# Fitting a minibinder to an arginine-rimmed hydrophobic patch

How do you cover a greasy surface whose border is crowded with charges? That is the problem at this site on a Streptomyces anti-sigma factor antagonist, where leucines, valines and alanines lie among several arginines, an acidic patch and a tryptophan.

The target sequence is: MGTPEVPFGLQHYTVDGSVVLQFSGELDIWANTVLSPHVVRQLDRPCPRVIVDLRPTTFLDAGGLRLLVRIHKQVTAAGGTLRVVLGRPRVRRVIRLARLERVFTVLDGFPASLAAPGEDDGSGPAPPEQPSAVRPG

The starting binder, a helical protein of 88 residues, is: MSNKKFVKKLPKKERKKLRKKFLEEFQKLLLEFLASDISDEEFLKKSKELAQKVNKVIEEFGYEDDDDLKEFAKIPERTVERHKKRKQ

Structure prediction before any mutation:
């Protein structure tokens, strides 16, 4: 039996000393379970600046929030900072209703300084894309 | 065919108080879940109960125009449904 297609993904890269964790698709309890080991691995090093990019995230529930809180706890316990880039209004609304806007430093978009090294459409080659979708079993 | 719902109109202050109460209950439950102080199963059970309370209030008091409350009630329901699908 082939691996079931999952409706979520994680891409990660480093830009100007910041580790970017870009989550796509539906961040729910299943996504939290599948993606957590990959997140832990990416943060198993000194990461003084971490950005969670939710622009391609299409759905967020309590399970997805739990994943984000885990990231926040791991980053702050290591002395780093976490910033969250929001995208879709529905995802924004979930974070606001959960009162996590003050826990996360929320950005309305990538800072121009982080976009310049080759993010978005701007400058240079696209960042390396590593489809990190985990396929259980 | 019914012309109008019979809507009990609460004063604006009471509507705000009720909405605030449900938001606080959910936020407390969510904090417990995010801190892993309760199990997934207990969170899903309590979230379903809270969503049912909110939906009854929406119907009884005519809060169909309150987008925040309606969206709030959907979060627990969707979480429960996704959890059930995954187990099957």
């Amino acid at each position: 039996m082939g691996t079931p297609e999952v409706p979520f993904g994680l891409q990660h890269y480093t830009v100007d000393g910041s580790v970017v964790l870009q989550f796509s698709g539906e961040l729910d309890i299943w996504a939290n379970t599948v993606l957590s080991p990959h997140v832990v691995r990416q943060l198993d090093r000194p990461c003084p600046r971490v950005i969670v990019d939710l622009r391609p995230t299409t759905f967020l529930d309590a399970g997805g929030l739990r994943l984000l809180v885990r990231i926040h706890k791991q980053v702050t316990a290591a002395g780093g900072t976490l910033r969250v880039v929001l995208g879709r209004p529905r995802v924004r609304r979930v974070i606001r209703l959960a009162r996590l806007e003050r826990v996360f430093t929320v950005l309305d978009g990538f800072p121009a300084s982080l976009a310049a090294p080759g993010e978005d459409d701007g400058s240079g080659p696209a960042p390396p894309e590593q489809p990190s979708a985990v396929r259980p079993g | 065919m019914s012309n109008k719902k019979f809507v009990k109109k609460l004063p604006k202050k009471e509507r705000k108080k009720l909405r605030k109460k449900f938001l606080e209950e959910f936020q407390k439950l969510l904090l417990e879940f995010l801190a892993s102080d309760i199990s997934d199963e207990e969170f899903l059970k309590k979230s379903k109960e809270l969503a049912q309370k909110v939906n009854k209030v929406i119907e009884e008091f005519g809060y169909e125009d309150d987008d925040d409350l309606k969206e709030f009630a959907k979060i627990p329901e969707r979480t429960v449904e996704r959890h059930k699908k995954r187990k099957q």

All structures here are predicted, and effects on binding are computed from them rather than measured. Each mutant is compared with the parent, meaning the best design so far. Substitutions are always in the binder.

## Helix 4 and the charged rim

Thr79 to Val with Arg86 to Leu comes out level by the score, so the starting design remains the parent. Both sit in helix 4. Valine cannot keep threonine's hydrogen bond to the target's Asp61, while leucine stays against target Trp30 and adds Ile29. The loss and gain may cancel.

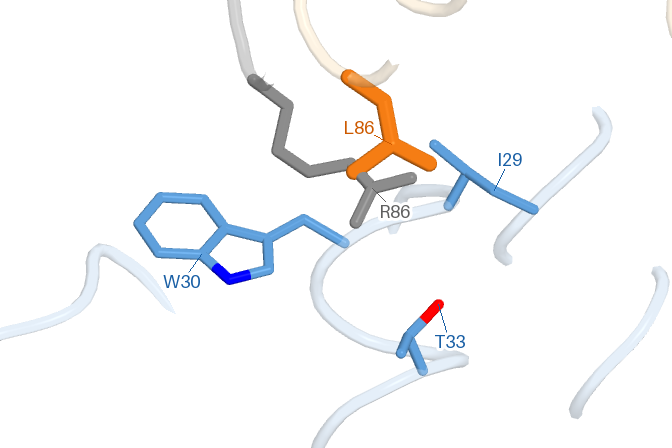
Arg86 to Leu near target Ile29, Trp30 and Thr33, with the old side chain gray, the new one orange and target residues blue. Throughout, dashed lines are the polar contacts of just the one model drawn; the discussion ignores those that don't recur across predictions.

Asp40 to Ser, in helix 3, with Glu71 to Arg, in helix 4, is computed to be neutral. Salt bridges to the target's Arg66 and Arg90 disappear, and the new arginine sits near the like charge of target Arg93. Apparently neither bridge is essential.

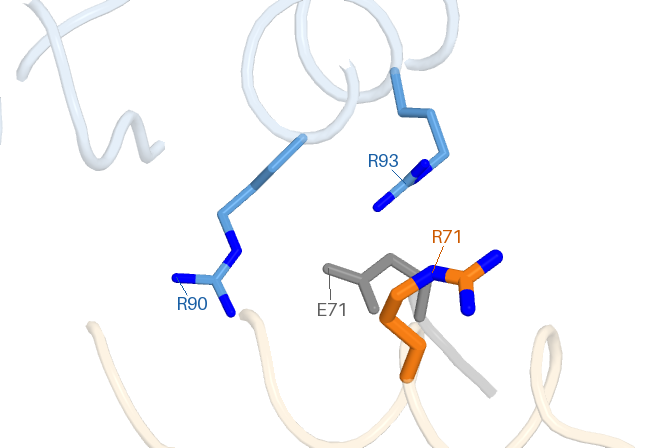
Glu71 to Arg beside target Arg90 and Arg93.

Asp67 to Trp with Asp68 to Tyr is inferior by the score. In the parent, Asp68 pairs with target Arg93, while Asp67 has no regular partner. Trading two helix 4 carboxylates for bulky rings may spoil the charge match, but the mutant cannot be placed reliably enough to tell.

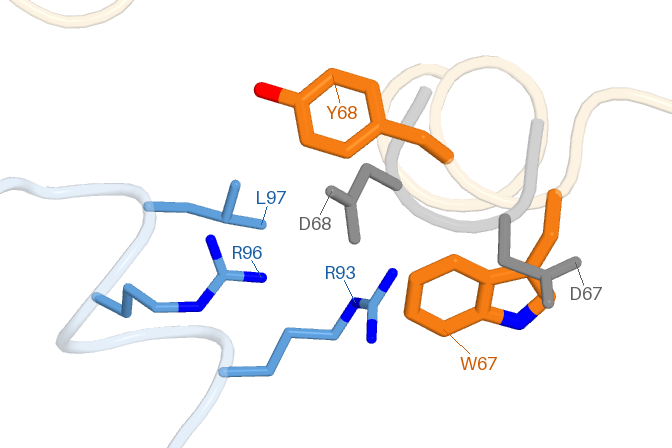
Asp67 to Trp and Asp68 to Tyr, laid onto the parent's pose near target Arg93, Arg96 and Leu97.

Gln27 to Tyr, in helix 2, with Asp40 to Met makes little computed difference. Tyrosine gives up a hydrogen bond to the target's Leu97 backbone and lies against Ala98 and Arg99. Methionine exchanges the bridge to target Arg66 for nonpolar contact with Ile29.

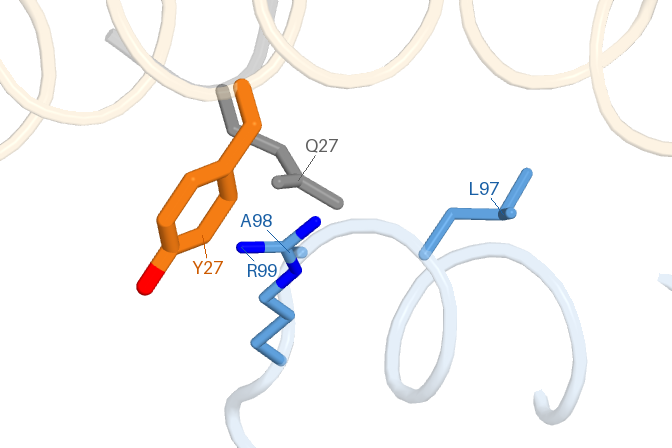
Gln27 to Tyr beside target Leu97, Ala98 and Arg99.

Asp40 to Glu with Arg86 to Ala is far superior by the score and becomes the parent. The longer acid leaves target Arg66 for Ile29, and alanine fits against target Trp30 and Thr33. Helix 2 also gains packing, binder Phe26 and Leu30 meeting target Leu97, and binder Leu31 meeting Ala98. Shedding a long arginine may let the binder settle, though neither substitution is tested alone.

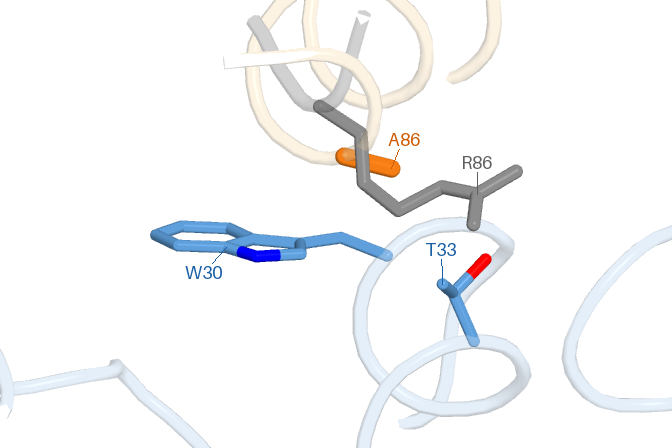
Arg86 to Ala near target Trp30 and Thr33, with the old binder laid onto the new pose.

## Helices 2 and 3 and the tryptophan edge

Leu31 to Met with Arg78 to Lys is computed to be unfavorable. Methionine retains target Ala98 but loses Arg99. Lysine, in helix 4, preserves the bridge to target Glu26 and the contact with Phe59, and avoids Arg90's like charge. Poorer packing at position 31 is only a tentative explanation.

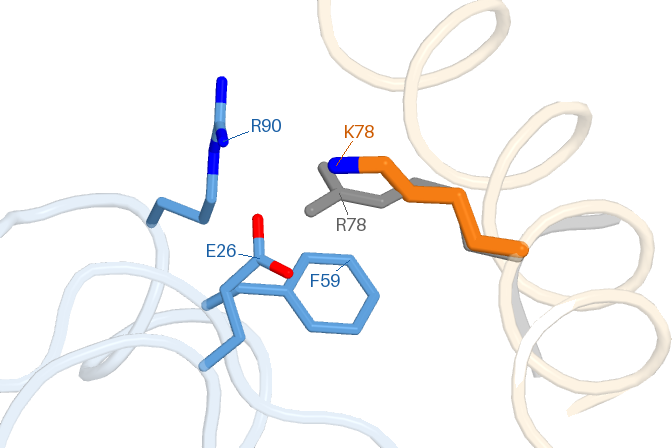
Arg78 to Lys among target Glu26, Phe59 and Arg90.

Leu31 to Tyr with Ala86 to Met is far inferior by the score. Tyrosine replaces leucine's packing with a hydrogen bond to the target's Ala98 backbone, and methionine touches target Trp30 but not Thr33. Binder Leu30 and Lys85 also lose their contacts with Leu97 and Trp30, suggesting a poorer fit in both regions.

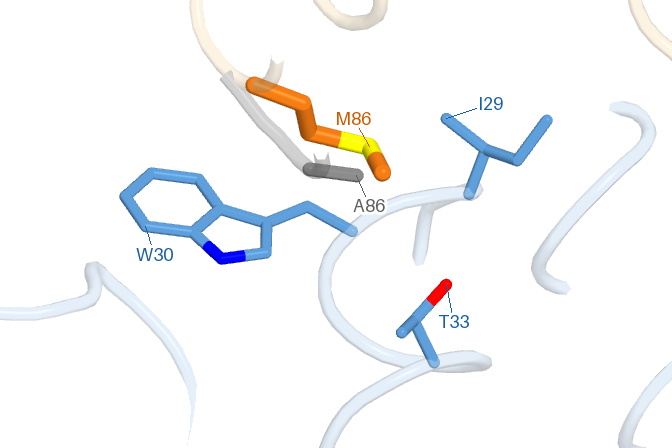
Ala86 to Met beside target Ile29, Trp30 and Thr33.

Leu44 to Ile with Gln52 to Glu, both in helix 3, is computed to be unfavorable. Position 44 only grazes target Ile29 either way, and position 52 has no lasting contact. Binder Thr79 loses packing against target Asp61, but otherwise the contacts explain little.

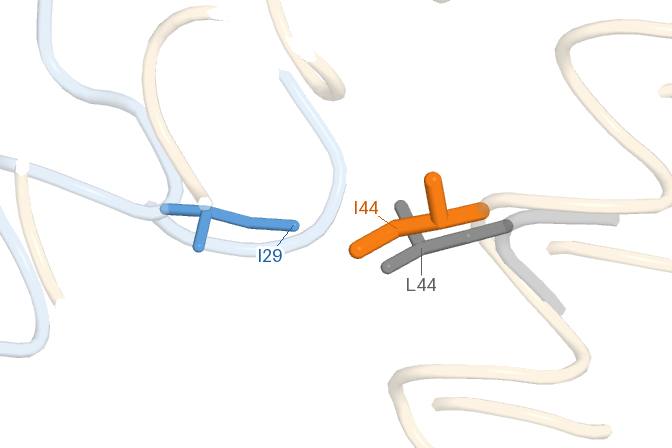
Leu44 to Ile near target Ile29.

Phe33 to Leu with Ala86 to Met is computed to be strongly favorable, and both are carried forward. Phe33, in helix 2, lies on target Ala62 and Arg66, whereas leucine makes no steady contact. The binder shifts, bringing its Leu34 onto target Ala62 and Val69 while helix 2 loses some packing on Leu97. Methionine again rests on Trp30. Since the previous mutant also has Met86, the helix 2 substitutions account for the gap between them, perhaps because removing the phenyl ring permits better seating.

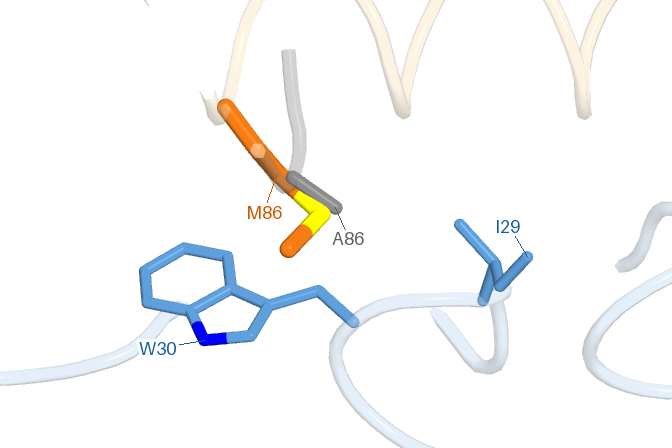
Ala86 to Met near target Ile29 and Trp30, with the old binder laid onto the new pose.

## Around the target's Asp61 and Ala62

Phe43 to Thr with Met86 to Ile is inferior to this new parent by the score. The helix 3 ring covers target Ala62, Gly63 and Arg66, whereas threonine reaches only Arg66, adding a hydrogen bond there. Isoleucine keeps the Trp30 contact, so lost aromatic coverage is the likelier cause.

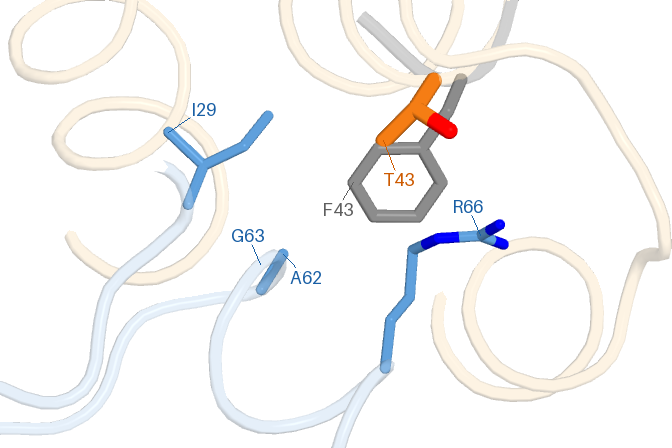
Phe43 to Thr near target Ile29, Ala62, Gly63 and Arg66.

Lys45 to Ser with Thr79 to Ser leaves the score essentially unchanged. Position 45 stays clear of the target. Ser79 keeps the hydrogen bonds to target Asp61 and the Ala62 and Gly63 backbone. Lacking the methyl group, it loses Ile29, which binder Phe43 picks up.

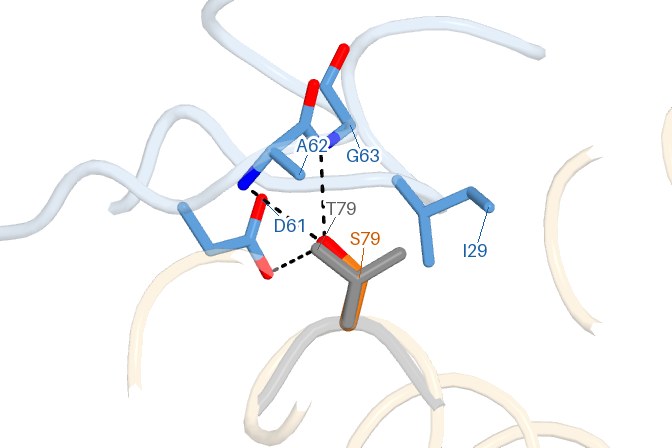
Thr79 to Ser among target Ile29, Asp61, Ala62 and Gly63.

Leu31 to Ile with Thr79 to Val is computed to be neutral. Isoleucine loses leucine's contact with target Val103. Valine forfeits threonine's hydrogen bonds but nestles against target Ile29 and Ala62, and binder Phe43 and His83 close on Ile29. Nonpolar contact may compensate for the missing hydroxyl.

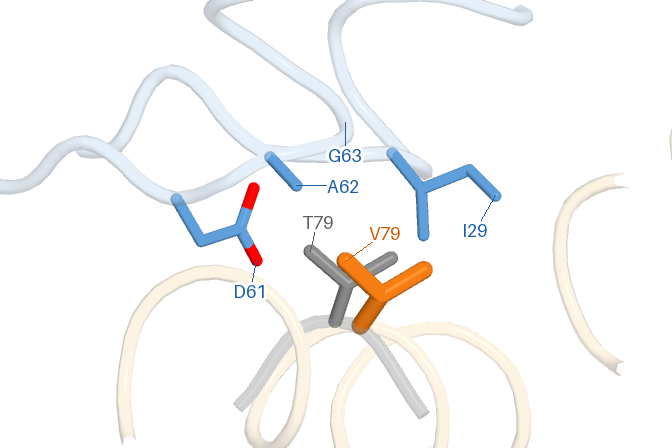
Thr79 to Val among target Ile29, Asp61, Ala62 and Gly63.

Leu31 to Ile with His83 to Phe ties with the parent by the score. Isoleucine again leaves target Val103 and merely brushes Ala98, Arg99 and Leu100. The more hydrophobic ring in helix 4 firms up a glancing contact with target Ile29, without net benefit.

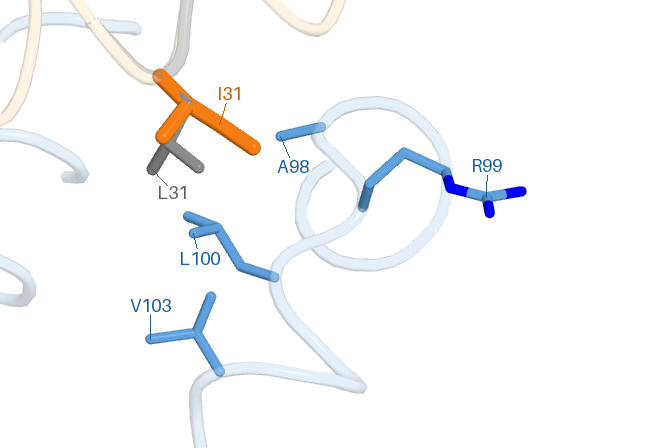
Leu31 to Ile near target Ala98, Arg99, Leu100 and Val103.

Ile75 to Gln with Thr79 to Arg is computed to be strongly unfavorable. Ile75 sits against target Asp61, Ala62 and Val94, with a hydrogen bond between its backbone and Ala62's, and glutamine keeps none of this. Arginine abandons threonine's hydrogen bonds and only skims target Trp30. The binder moves, breaking its Arg82 bridge to target Glu26. Two long polar side chains probably cannot share this snug surface.

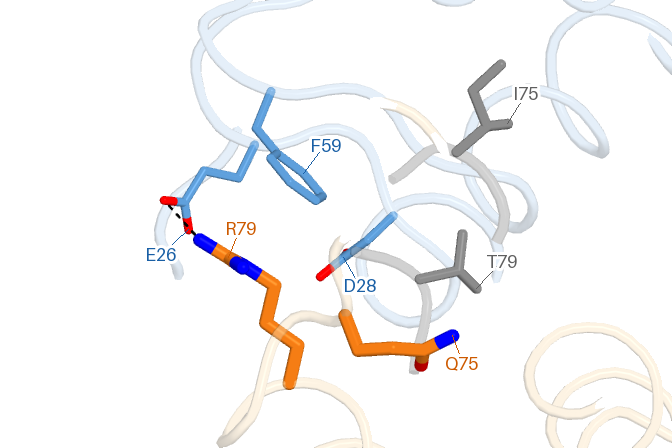
Ile75 to Gln and Thr79 to Arg with target Glu26, Asp28 and Phe59, the old binder laid onto the new pose.

Gln27 to Glu with Thr79 to His has no clear computed effect. Glutamate stays against target Arg99 but lacks the amide that donates to Leu97's backbone. Histidine replaces threonine's hydrogen bonds with packing across target Ile29, Ala62 and Gly63, so position 79 can evidently take some bulk.

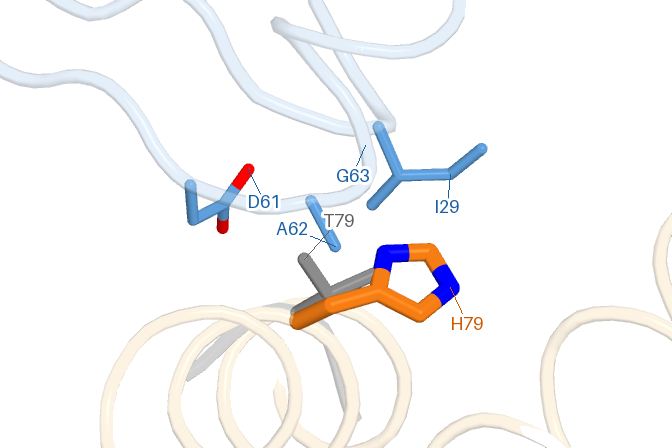
Thr79 to His among target Ile29, Asp61, Ala62 and Gly63.

## The flanks of helices 2 and 4

Ala35 to Trp with Asp67 to Glu is on a par with the parent by the score. The indole spreads over target Val69, His72, Lys73, Leu100 and Val103, while either acid only grazes Arg93. However, binder Leu34, Ser36 and Phe43 lose contacts with target Ala62, Arg66 and Gly63, possibly offsetting the added surface.

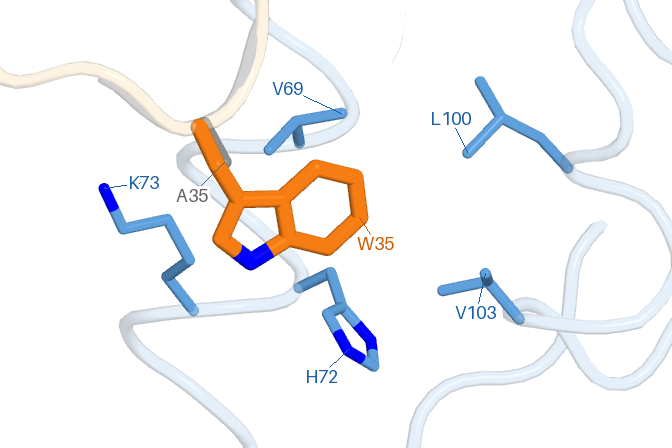
Ala35 to Trp beside target Val69, His72, Lys73, Leu100 and Val103.

Glu71 to Asp with Met86 to Leu is computed to be neutral, and the parent stands. Aspartate stays against target Arg93 and adds a salt bridge, while leucine takes methionine's place on Trp30. An extra ion pair may be worth little where water competes for it.

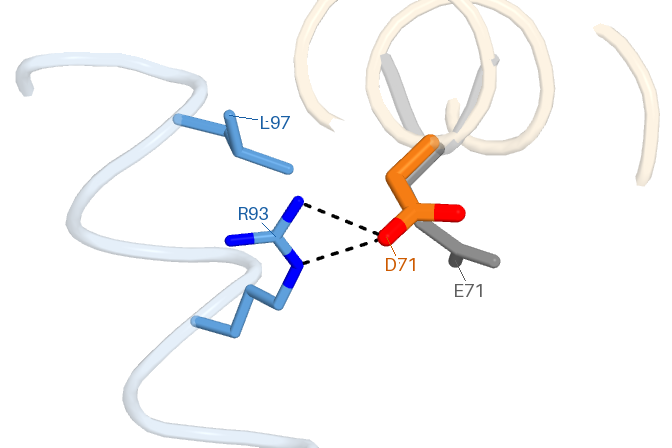
Glu71 to Asp near target Arg93 and Leu97.

## The whole interface

The best design carries Phe33 to Leu, Asp40 to Glu and Arg86 to Met. It is far superior to the start by the score, and its interface is predicted with confidence.

Its sequence is: MSNKKFVKKLPKKERKKLRKKFLEEFQKLLLELLASDISEEEFLKKSKELAQKVNKVIEEFGYEDDDDLKEFAKIPERTVERHKKMKQ

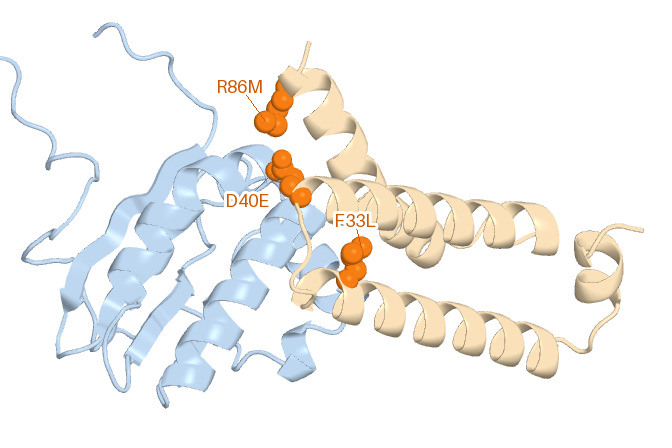
The final complex, with the target pale blue, the binder pale orange and side chains that differ from the start as orange spheres.

The predictions favor hydrophobic cover around the target's Ala62, supplied by binder Leu34, aromatic Phe43 and branched Ile75. In helix 2, they favor leucine at 31, with isoleucine tolerated, and leucine over phenylalanine at 33 when Met86 is present. Position 79 accepts Thr, Ser, Val or His, and Met or Leu at 86 suits target Trp30.

At the rim, the favored design pairs binder Asp68 with target Arg93 and Arg96, and binder Arg82 with target Glu26 and Asp28, while binder Glu40 reaches target Ile29 and Thr33. Extra peripheral rings or salt bridges bring no clear predicted gain.

Bearing in mind that the substitutions come in pairs, the predictions argue against long polar residues at 75 and 79 together, a small polar residue at 43, tyrosine at 31, and aromatics in place of the acids at 67 and 68.